The binder covers a mostly helical surface of its target, a bacterial LAGLIDADG homing endonuclease domain-containing protein, where small hydrophobic side chains lie among polar and positively charged ones. The binder is a nanobody, with recognition loops CDR1, CDR2 and CDR3, numbered sequentially rather than by an antibody scheme.

Target sequence: MAIIRNAETIEAAKTLLRSYYERNGCIRFRQDQPEKGRLGGVELRFIVGNMNERREVSNALKVLSIPHGRVYRKQPTRRQWVVPLYTRVNIVRLLQLVQPENHENLLQRIQEIIKRKSKSESKLLDQN

Starting nanobody: QVQLVESGGGSVQAGGSLRLSCAASGKTFSLTAMGWFRQAPGKEREGVAALSWLLGSTYYADSVKGRFTVSLDNAKNTVYLQMNSLKPEDTALYYCAAIDRDTSLYRSESKYAYWGQGTQVTVSA

Folding the sequences together gives this model.
Amino acid sequence: MAIIRNAETIEAAKTLLRSYYERNGCIRFRQDQPEKGRLGGVELRFIVGNMNERREVSNALKVLSIPHGRVYRKQPTRRQWVVPLYTRVNIVRLLQLVQPENHENLLQRIQEIIKRKSKSESKLLDQN
Amino acid sequence: QVQLVESGGGSVQAGGSLRLSCAASGKTFSLTAMGWFRQAPGKEREGVAALSWLLGSTYYADSVKGRFTVSLDNAKNTVYLQMNSLKPEDTALYYCAAIDRDTSLYRSESKYAYWGQGTQVTVSA
């Protein structure tokens, strides 16, 4: 029987999520599609291998008040699931609180996307 | 959905200091910036200082640079405005405000969705 770690404090939740992200988590940066009005798609992924790990990640995110998207299977032939974050706001919040390796570079990239998107939206409003 | 409560206002002589607090409660996980605005009688409301934790940056109006400092206690969802070297022209009703959007435009008053009731600051000569 696997031991489930339920983080009860903010610091325990940060430590647990850092460990999971550094194990095999990632951030996907999608290409801009300005013709479809899509700028700066981004997804942060926690990769988990069983229900206990899924629960630990979800609980730790809840302790930090960071909502996550629907858990999905990574591939049909693998026993791997993804606990995703889909919004730039939630991903920035995670990176600032948890501070995994390379978080400063990742933050800079996301913040540059936010600035680019905000500038584009400001120009559209000005023309109306 | 989010409530903002200012405190720390009051009366002080010119050259004095005050520290304003703005506590956020409710669904605060979506907030991306908080700022301070002020309105003197008969004048339009103006931005004073703001902090975007989404960008990790701060903004100050030219009239308060070097005298005012905005800071965040993320654990308490509380933003502070330290006001030093106060002048009579700083007399105003000070409002805390917050943004709940994915935007970098935190200097723009129109982006602020939540507002406090205000706290009075009076600086006598």

All structures and binding outcomes here are computed, and none has been measured. Each variant makes replacements in the baseline, the best nanobody so far, and is compared with it.

## Position 54

The first variant has tyrosine in place of Leu54, a CDR2 residue that rests against the target's Val89, Val92 and Ile114 and makes a backbone hydrogen bond to Gln111. This is predicted to be strongly deleterious. No reliable bound arrangement emerges, perhaps because the rigid ring fits poorly among these aliphatic side chains.

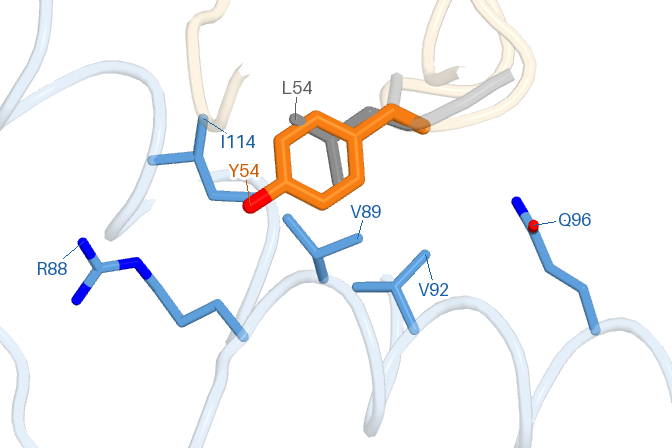
Tyrosine in place of Leu54 near the target's Val89, Val92 and Ile114, with the old side chain gray, the new orange and the target blue. Dashes in these pictures mark polar contacts in a single prediction; the text goes by what most predictions agree on, which may be fewer bonds.

## Position 53

Glycine goes in place of Trp53, whose CDR2 backbone hydrogen-bonds to the target's Gln96. Predicted affinity is far lower, and the binder's placement becomes uncertain. Glycine could still make a backbone bond, but its flexibility may loosen the loop.

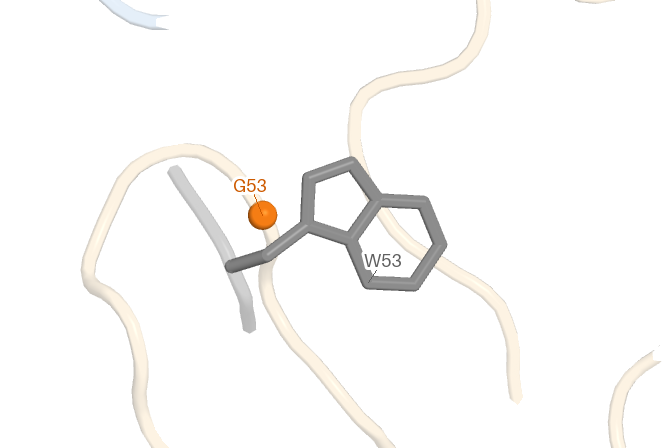
Glycine in place of Trp53, with no target residue near enough to draw.

## Position 105

In CDR3, asparagine in place of Leu105 changes a side chain lying against the target's Ser118. The replacement is computed to be unfavorable. Asparagine only grazes Ser118, so lost packing is a plausible cause.

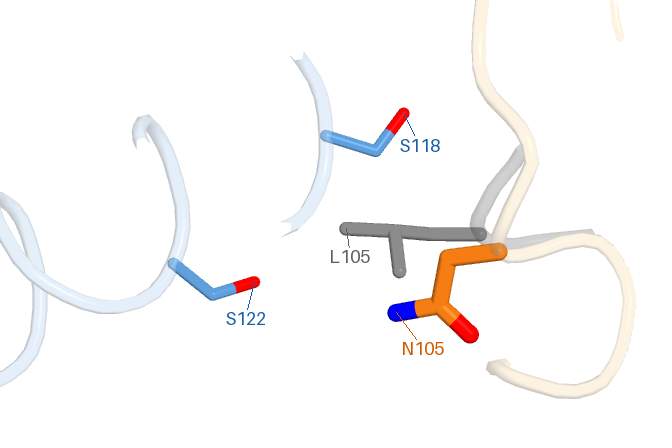
Asparagine in place of Leu105, beside the target's Ser118 and Ser122.

## Position 104

Next comes threonine in place of Ser104, which meets the target's Lys115 and hydrogen-bonds to Ser118 through both backbone and side chain. It is predicted to be very harmful, and no dependable complex results. The hydroxyl survives, so the added methyl group may crowd the site.

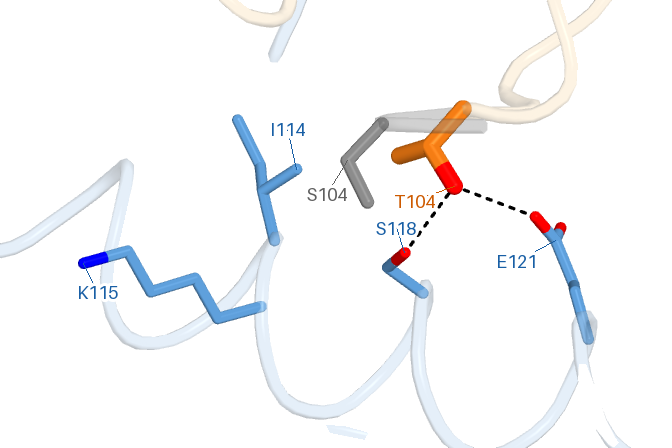
Threonine in place of Ser104, near the target's Lys115 and Ser118.

## Position 55

This variant puts alanine in place of Leu55, a CDR2 residue that leans on the target's Gln111 and bonds to it through the backbone. Predicted affinity drops sharply. The model finds no convincing fit, suggesting that one methyl group offers too little nonpolar surface.

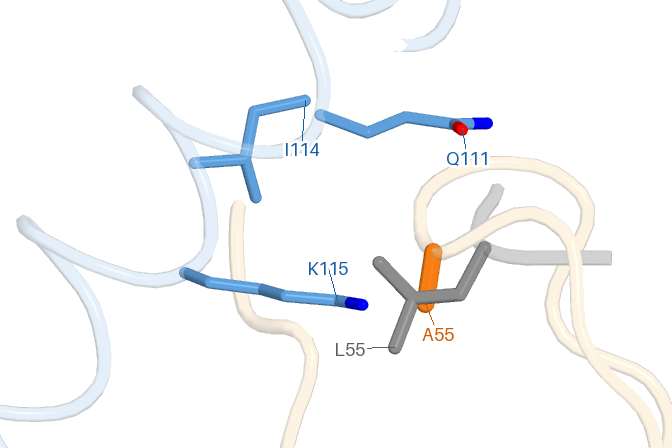
Alanine in place of Leu55, near the target's Gln111, Ile114 and Lys115.

## Positions 55 and 102

Valine in place of Leu55, the neighbor of the target's Gln111, comes with glycine in place of Asp102. That CDR3 aspartate touches the target's Arg88 and Val89 and forms a salt bridge with the arginine. The pair is computed to be highly unfavorable, leaving the docking unresolved. Losing the charge is a reasonable suspect, though this variant cannot separate the replacements.

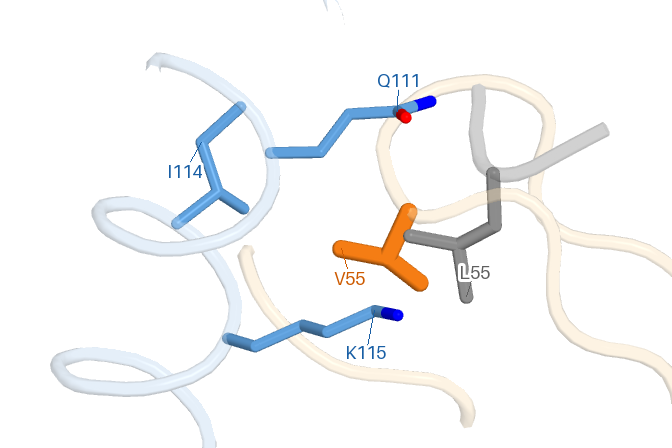
Valine in place of Leu55, near the target's Gln111, Ile114 and Lys115.

## Positions 30 and 105

Here leucine stands in place of Ser30, which has no lasting target contact from CDR1, and tryptophan in place of Leu105, which rests on the target's Ser118. Predicted affinity is much lower. Leu30 makes no consistent contact either, while Trp105 lies against the target's Ser118 and Ser122 and hydrogen-bonds to the Ser118 backbone. These added contacts leave the loss unexplained.

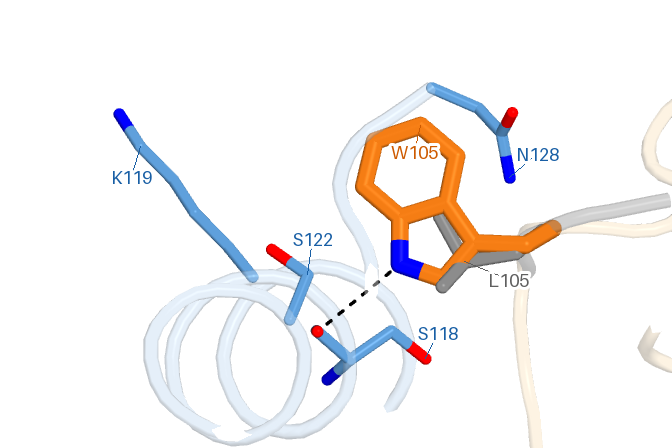
Tryptophan in place of Leu105, near the target's Ser118 and Ser122.

## Positions 53 and 55

Threonine in place of Trp53 is combined with isoleucine in place of Leu55. The old residues make backbone bonds to the target's Gln96 and Gln111, respectively, and Leu55 also leans on Gln111. Together they are predicted to be beneficial, and both replacements enter the baseline.

Thr53 keeps the Gln96 bond, so that bond needs no large ring. Ile55 trades Gln111 for the target's Lys115, whose hydrocarbon stem can suit a nonpolar partner. Both new residues branch close to the backbone and may steady the loop, but neither can be credited alone.

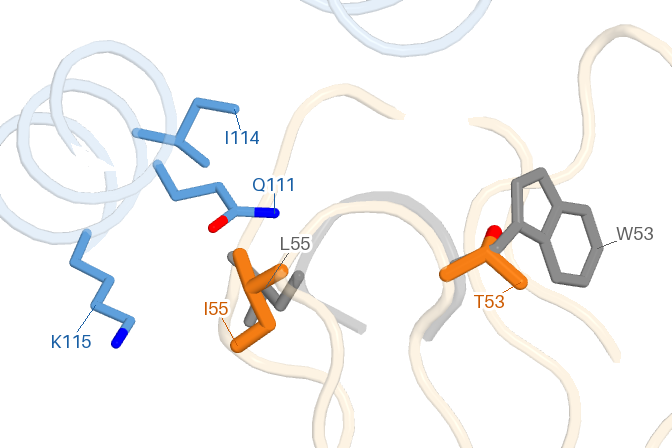
Threonine in place of Trp53 and isoleucine in place of Leu55, with the target's Gln111, Ile114 and Lys115.

## Position 104 again

Aspartate in place of Ser104 alters the residue that touches the target's Lys115 and hydrogen-bonds to Ser118. The change is predicted to be severely deleterious, with no trustworthy binding geometry. Despite the nearby positive charge, aspartate fares like threonine, suggesting a site with room only for something as small as serine.

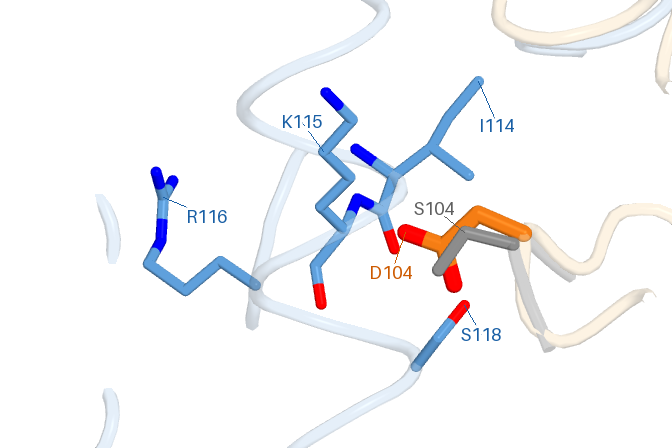
Aspartate in place of Ser104, overlaid on the earlier design's pose near the target's Lys115 and Ser118.

## Positions 54 and 55

Serine in place of Leu54 accompanies leucine in place of Ile55. The old pair covers the target's Val89, Val92, Ile114 and Lys115. The computed effect is very unfavorable. The binder sits differently, and neither new residue holds a stable contact. Losing the hydrophobic anchor at 54 is a likely contributor, though it is not isolated here.

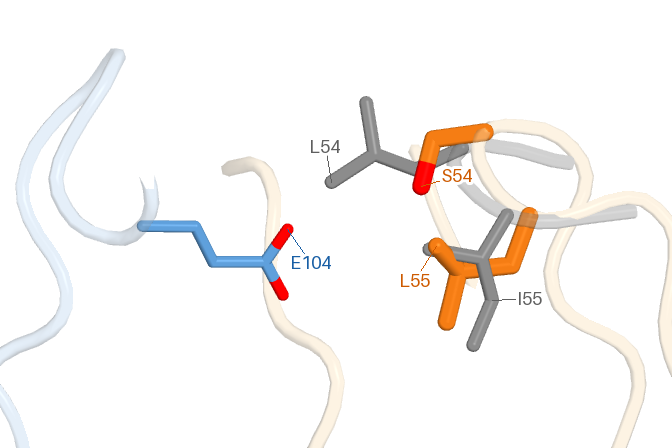
Serine in place of Leu54 and leucine in place of Ile55, with the old binder overlaid on the new pose near the target's Glu104.

## Position 56

Serine goes in place of Gly56, a CDR2 residue that only brushes the target's Gln111. This is predicted to be helpful, and Ser56 joins the baseline. It hydrogen-bonds to Gln111, whose amide is a natural partner for a hydroxyl. That bond, perhaps with reduced loop flexibility, probably accounts for the gain.

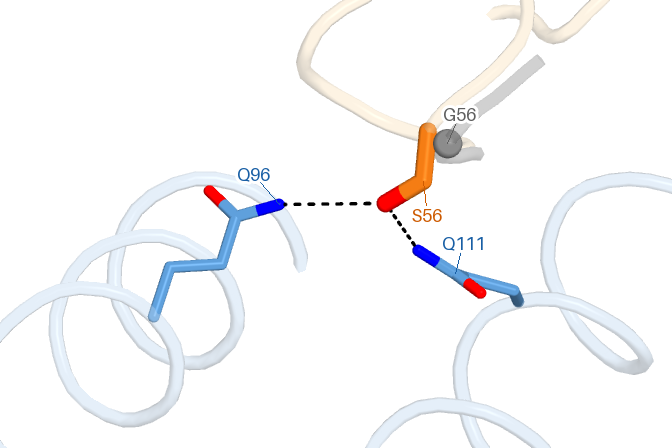
Serine in place of Gly56, near the target's Gln96 and Gln111.

## Position 102

Glutamate in place of Asp102 lengthens the residue that meets the target's Val89 and pairs with Arg88. Predicted affinity is higher, so the replacement is carried forward. Glu102 retains those contacts, including the salt bridge, and also reaches the target's Ile114. The extra methylene seems to add packing while preserving the charge pair.

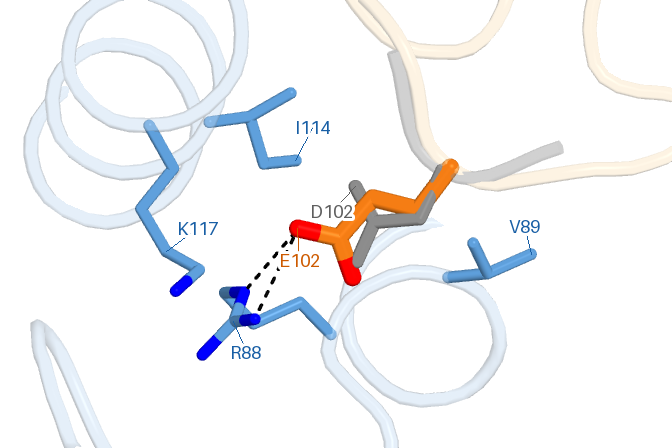
Glutamate in place of Asp102, with the target's Arg88, Val89 and Ile114.

## Position 54 again

Alanine is tried in place of Leu54, still seated on the target's Val89, Val92 and Ile114. It is predicted to be markedly harmful, and no well-defined complex appears. Alanine is presumably too short to span the three side chains.

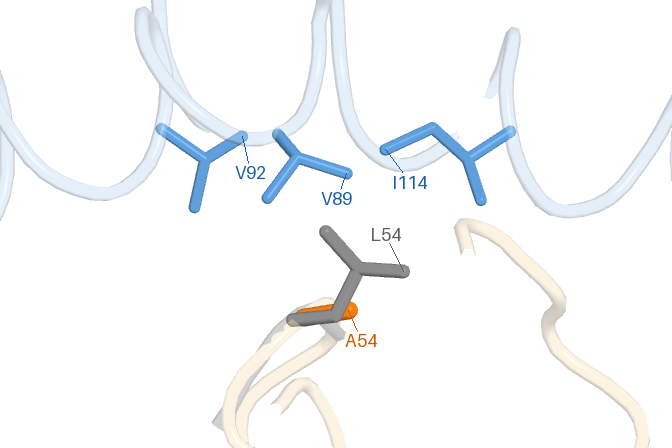
Alanine in place of Leu54, overlaid on the earlier design's pose near the target's Val89, Val92 and Ile114.

## Position 55 again

Aspartate in place of Ile55 brings a negative charge to the position resting on the target's Lys115. Predicted affinity falls steeply. Asp55 merely skims the target's Gln96, Gln111 and Lys115, forming no salt bridge.

The binder's Leu54 gains a backbone bond to the target's Gln96 but loses Val92. The binder's Ser56 also loses its bond to Gln111, and its Phe29 leaves the target's Ser65. Nonpolar packing at 55 apparently helps keep other contacts aligned.

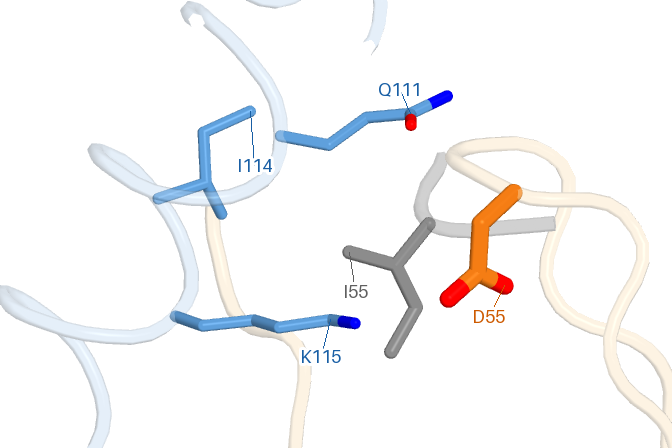
Aspartate in place of Ile55, near the target's Gln111, Ile114 and Lys115.

## Positions 32 and 105

This variant has aspartate in place of Thr32, which contacts the target's Val89 from CDR1, and phenylalanine in place of Leu105, which lies on the target's Ser118. The combination is computed to be strongly unfavorable and yields no credible placement. A charge beside valine, a bulky ring at 105, or both could be responsible.

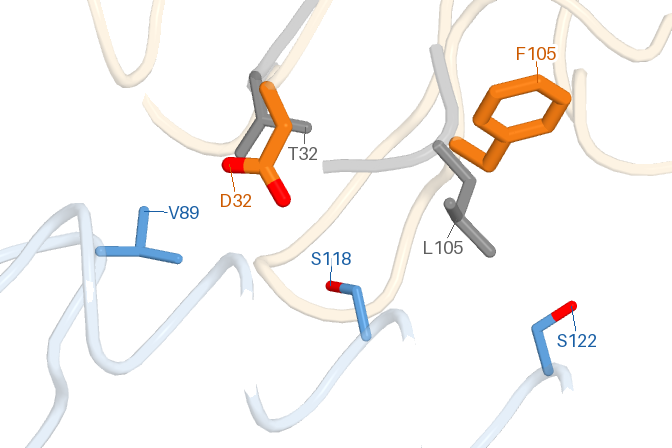
Aspartate in place of Thr32 and phenylalanine in place of Leu105, overlaid on the earlier design's pose with the target's Val89, Ser118 and Ser122.

## Positions 54 and 103

Methionine in place of Leu54, the partner of the target's Val89, Val92 and Ile114, is paired with tyrosine in place of Thr103. In this baseline, that CDR3 threonine only lightly touches the target's Ile114 and Ser118. Predicted affinity is far lower, and the binding mode is uncertain. Methionine may lack leucine's branched fit, or tyrosine may crowd the interface.

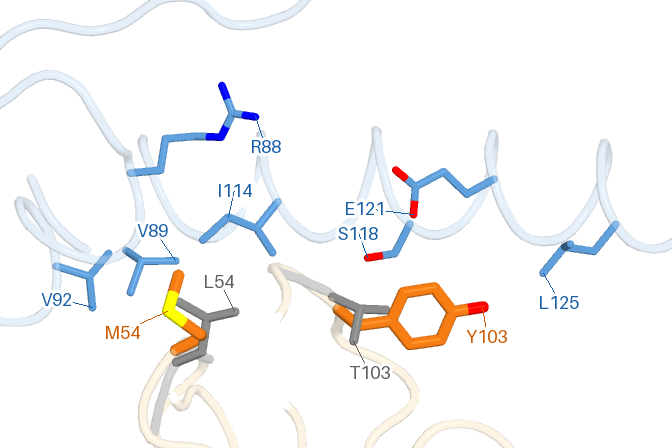
Methionine in place of Leu54 and tyrosine in place of Thr103, near the target's Val89, Val92, Ile114 and Ser118.

## Another look at position 55

Valine in place of Ile55 shortens the side chain lying against the target's Lys115. The replacement is predicted to be neutral, and the baseline keeps isoleucine. Val55 still rests on Lys115, so the missing carbon seems dispensable. This points toward Gly102 as the trouble in the earlier valine variant, although the baseline has since changed.

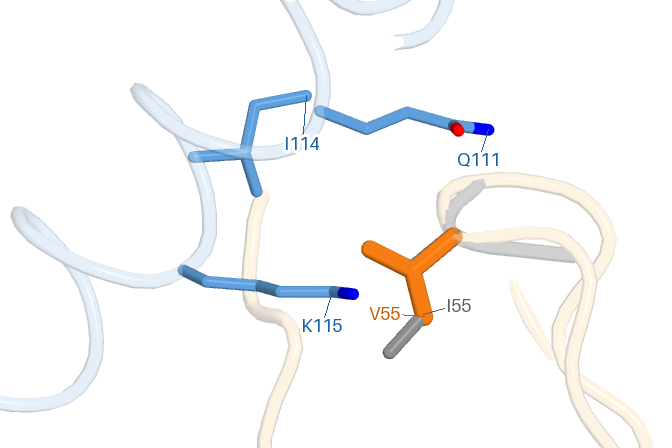
Valine in place of Ile55, near the target's Gln111, Ile114 and Lys115.

## The resulting design

The best design carries Thr53, Ile55, Ser56 and Glu102. Its predicted affinity is far higher than the starting nanobody's, and its interface is modelled with confidence.

Final nanobody: QVQLVESGGGSVQAGGSLRLSCAASGKTFSLTAMGWFRQAPGKEREGVAALSTLISSTYYADSVKGRFTVSLDNAKNTVYLQMNSLKPEDTALYYCAAIDRETSLYRSESKYAYWGQGTQVTVSA

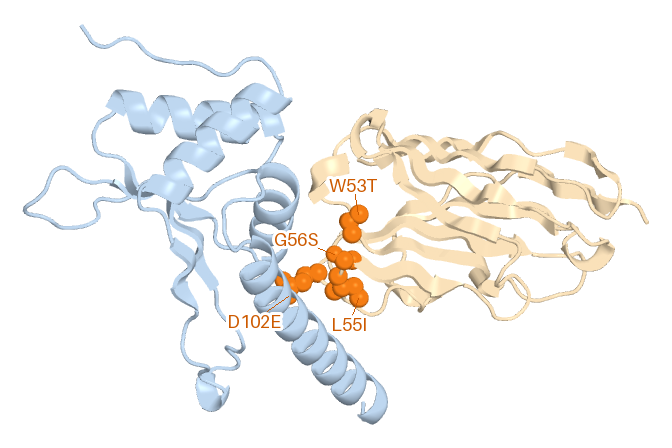
The whole final complex, with the target pale blue, the binder pale orange and side chains that differ from the start as orange spheres.

In CDR2, the predictions favor leucine at 54 against the target's Val89, Val92 and Ile114, and isoleucine or valine at 55 against its Lys115. On either side, threonine at 53 preserves a backbone bond to the target's Gln96, and serine at 56 bonds to its Gln111.

In CDR3, they favor glutamate at 102 for the target's Arg88 and Ile114, with serine at 104 and leucine at 105 against its Ser118. The unchanged Phe29 and Thr32 of CDR1 meet the target's Ser65 and Val89.

The predictions argue against glycine at 53, tyrosine or alanine at 54, alanine at 55, enlarging Ser104 and asparagine at 105. Aromatics at 105 also fare poorly, though only tested in pairs. Aspartate near the target's Lys115 is disfavored at both 55 and 104, so this surface appears to reward a close fit more than added charge or bulk.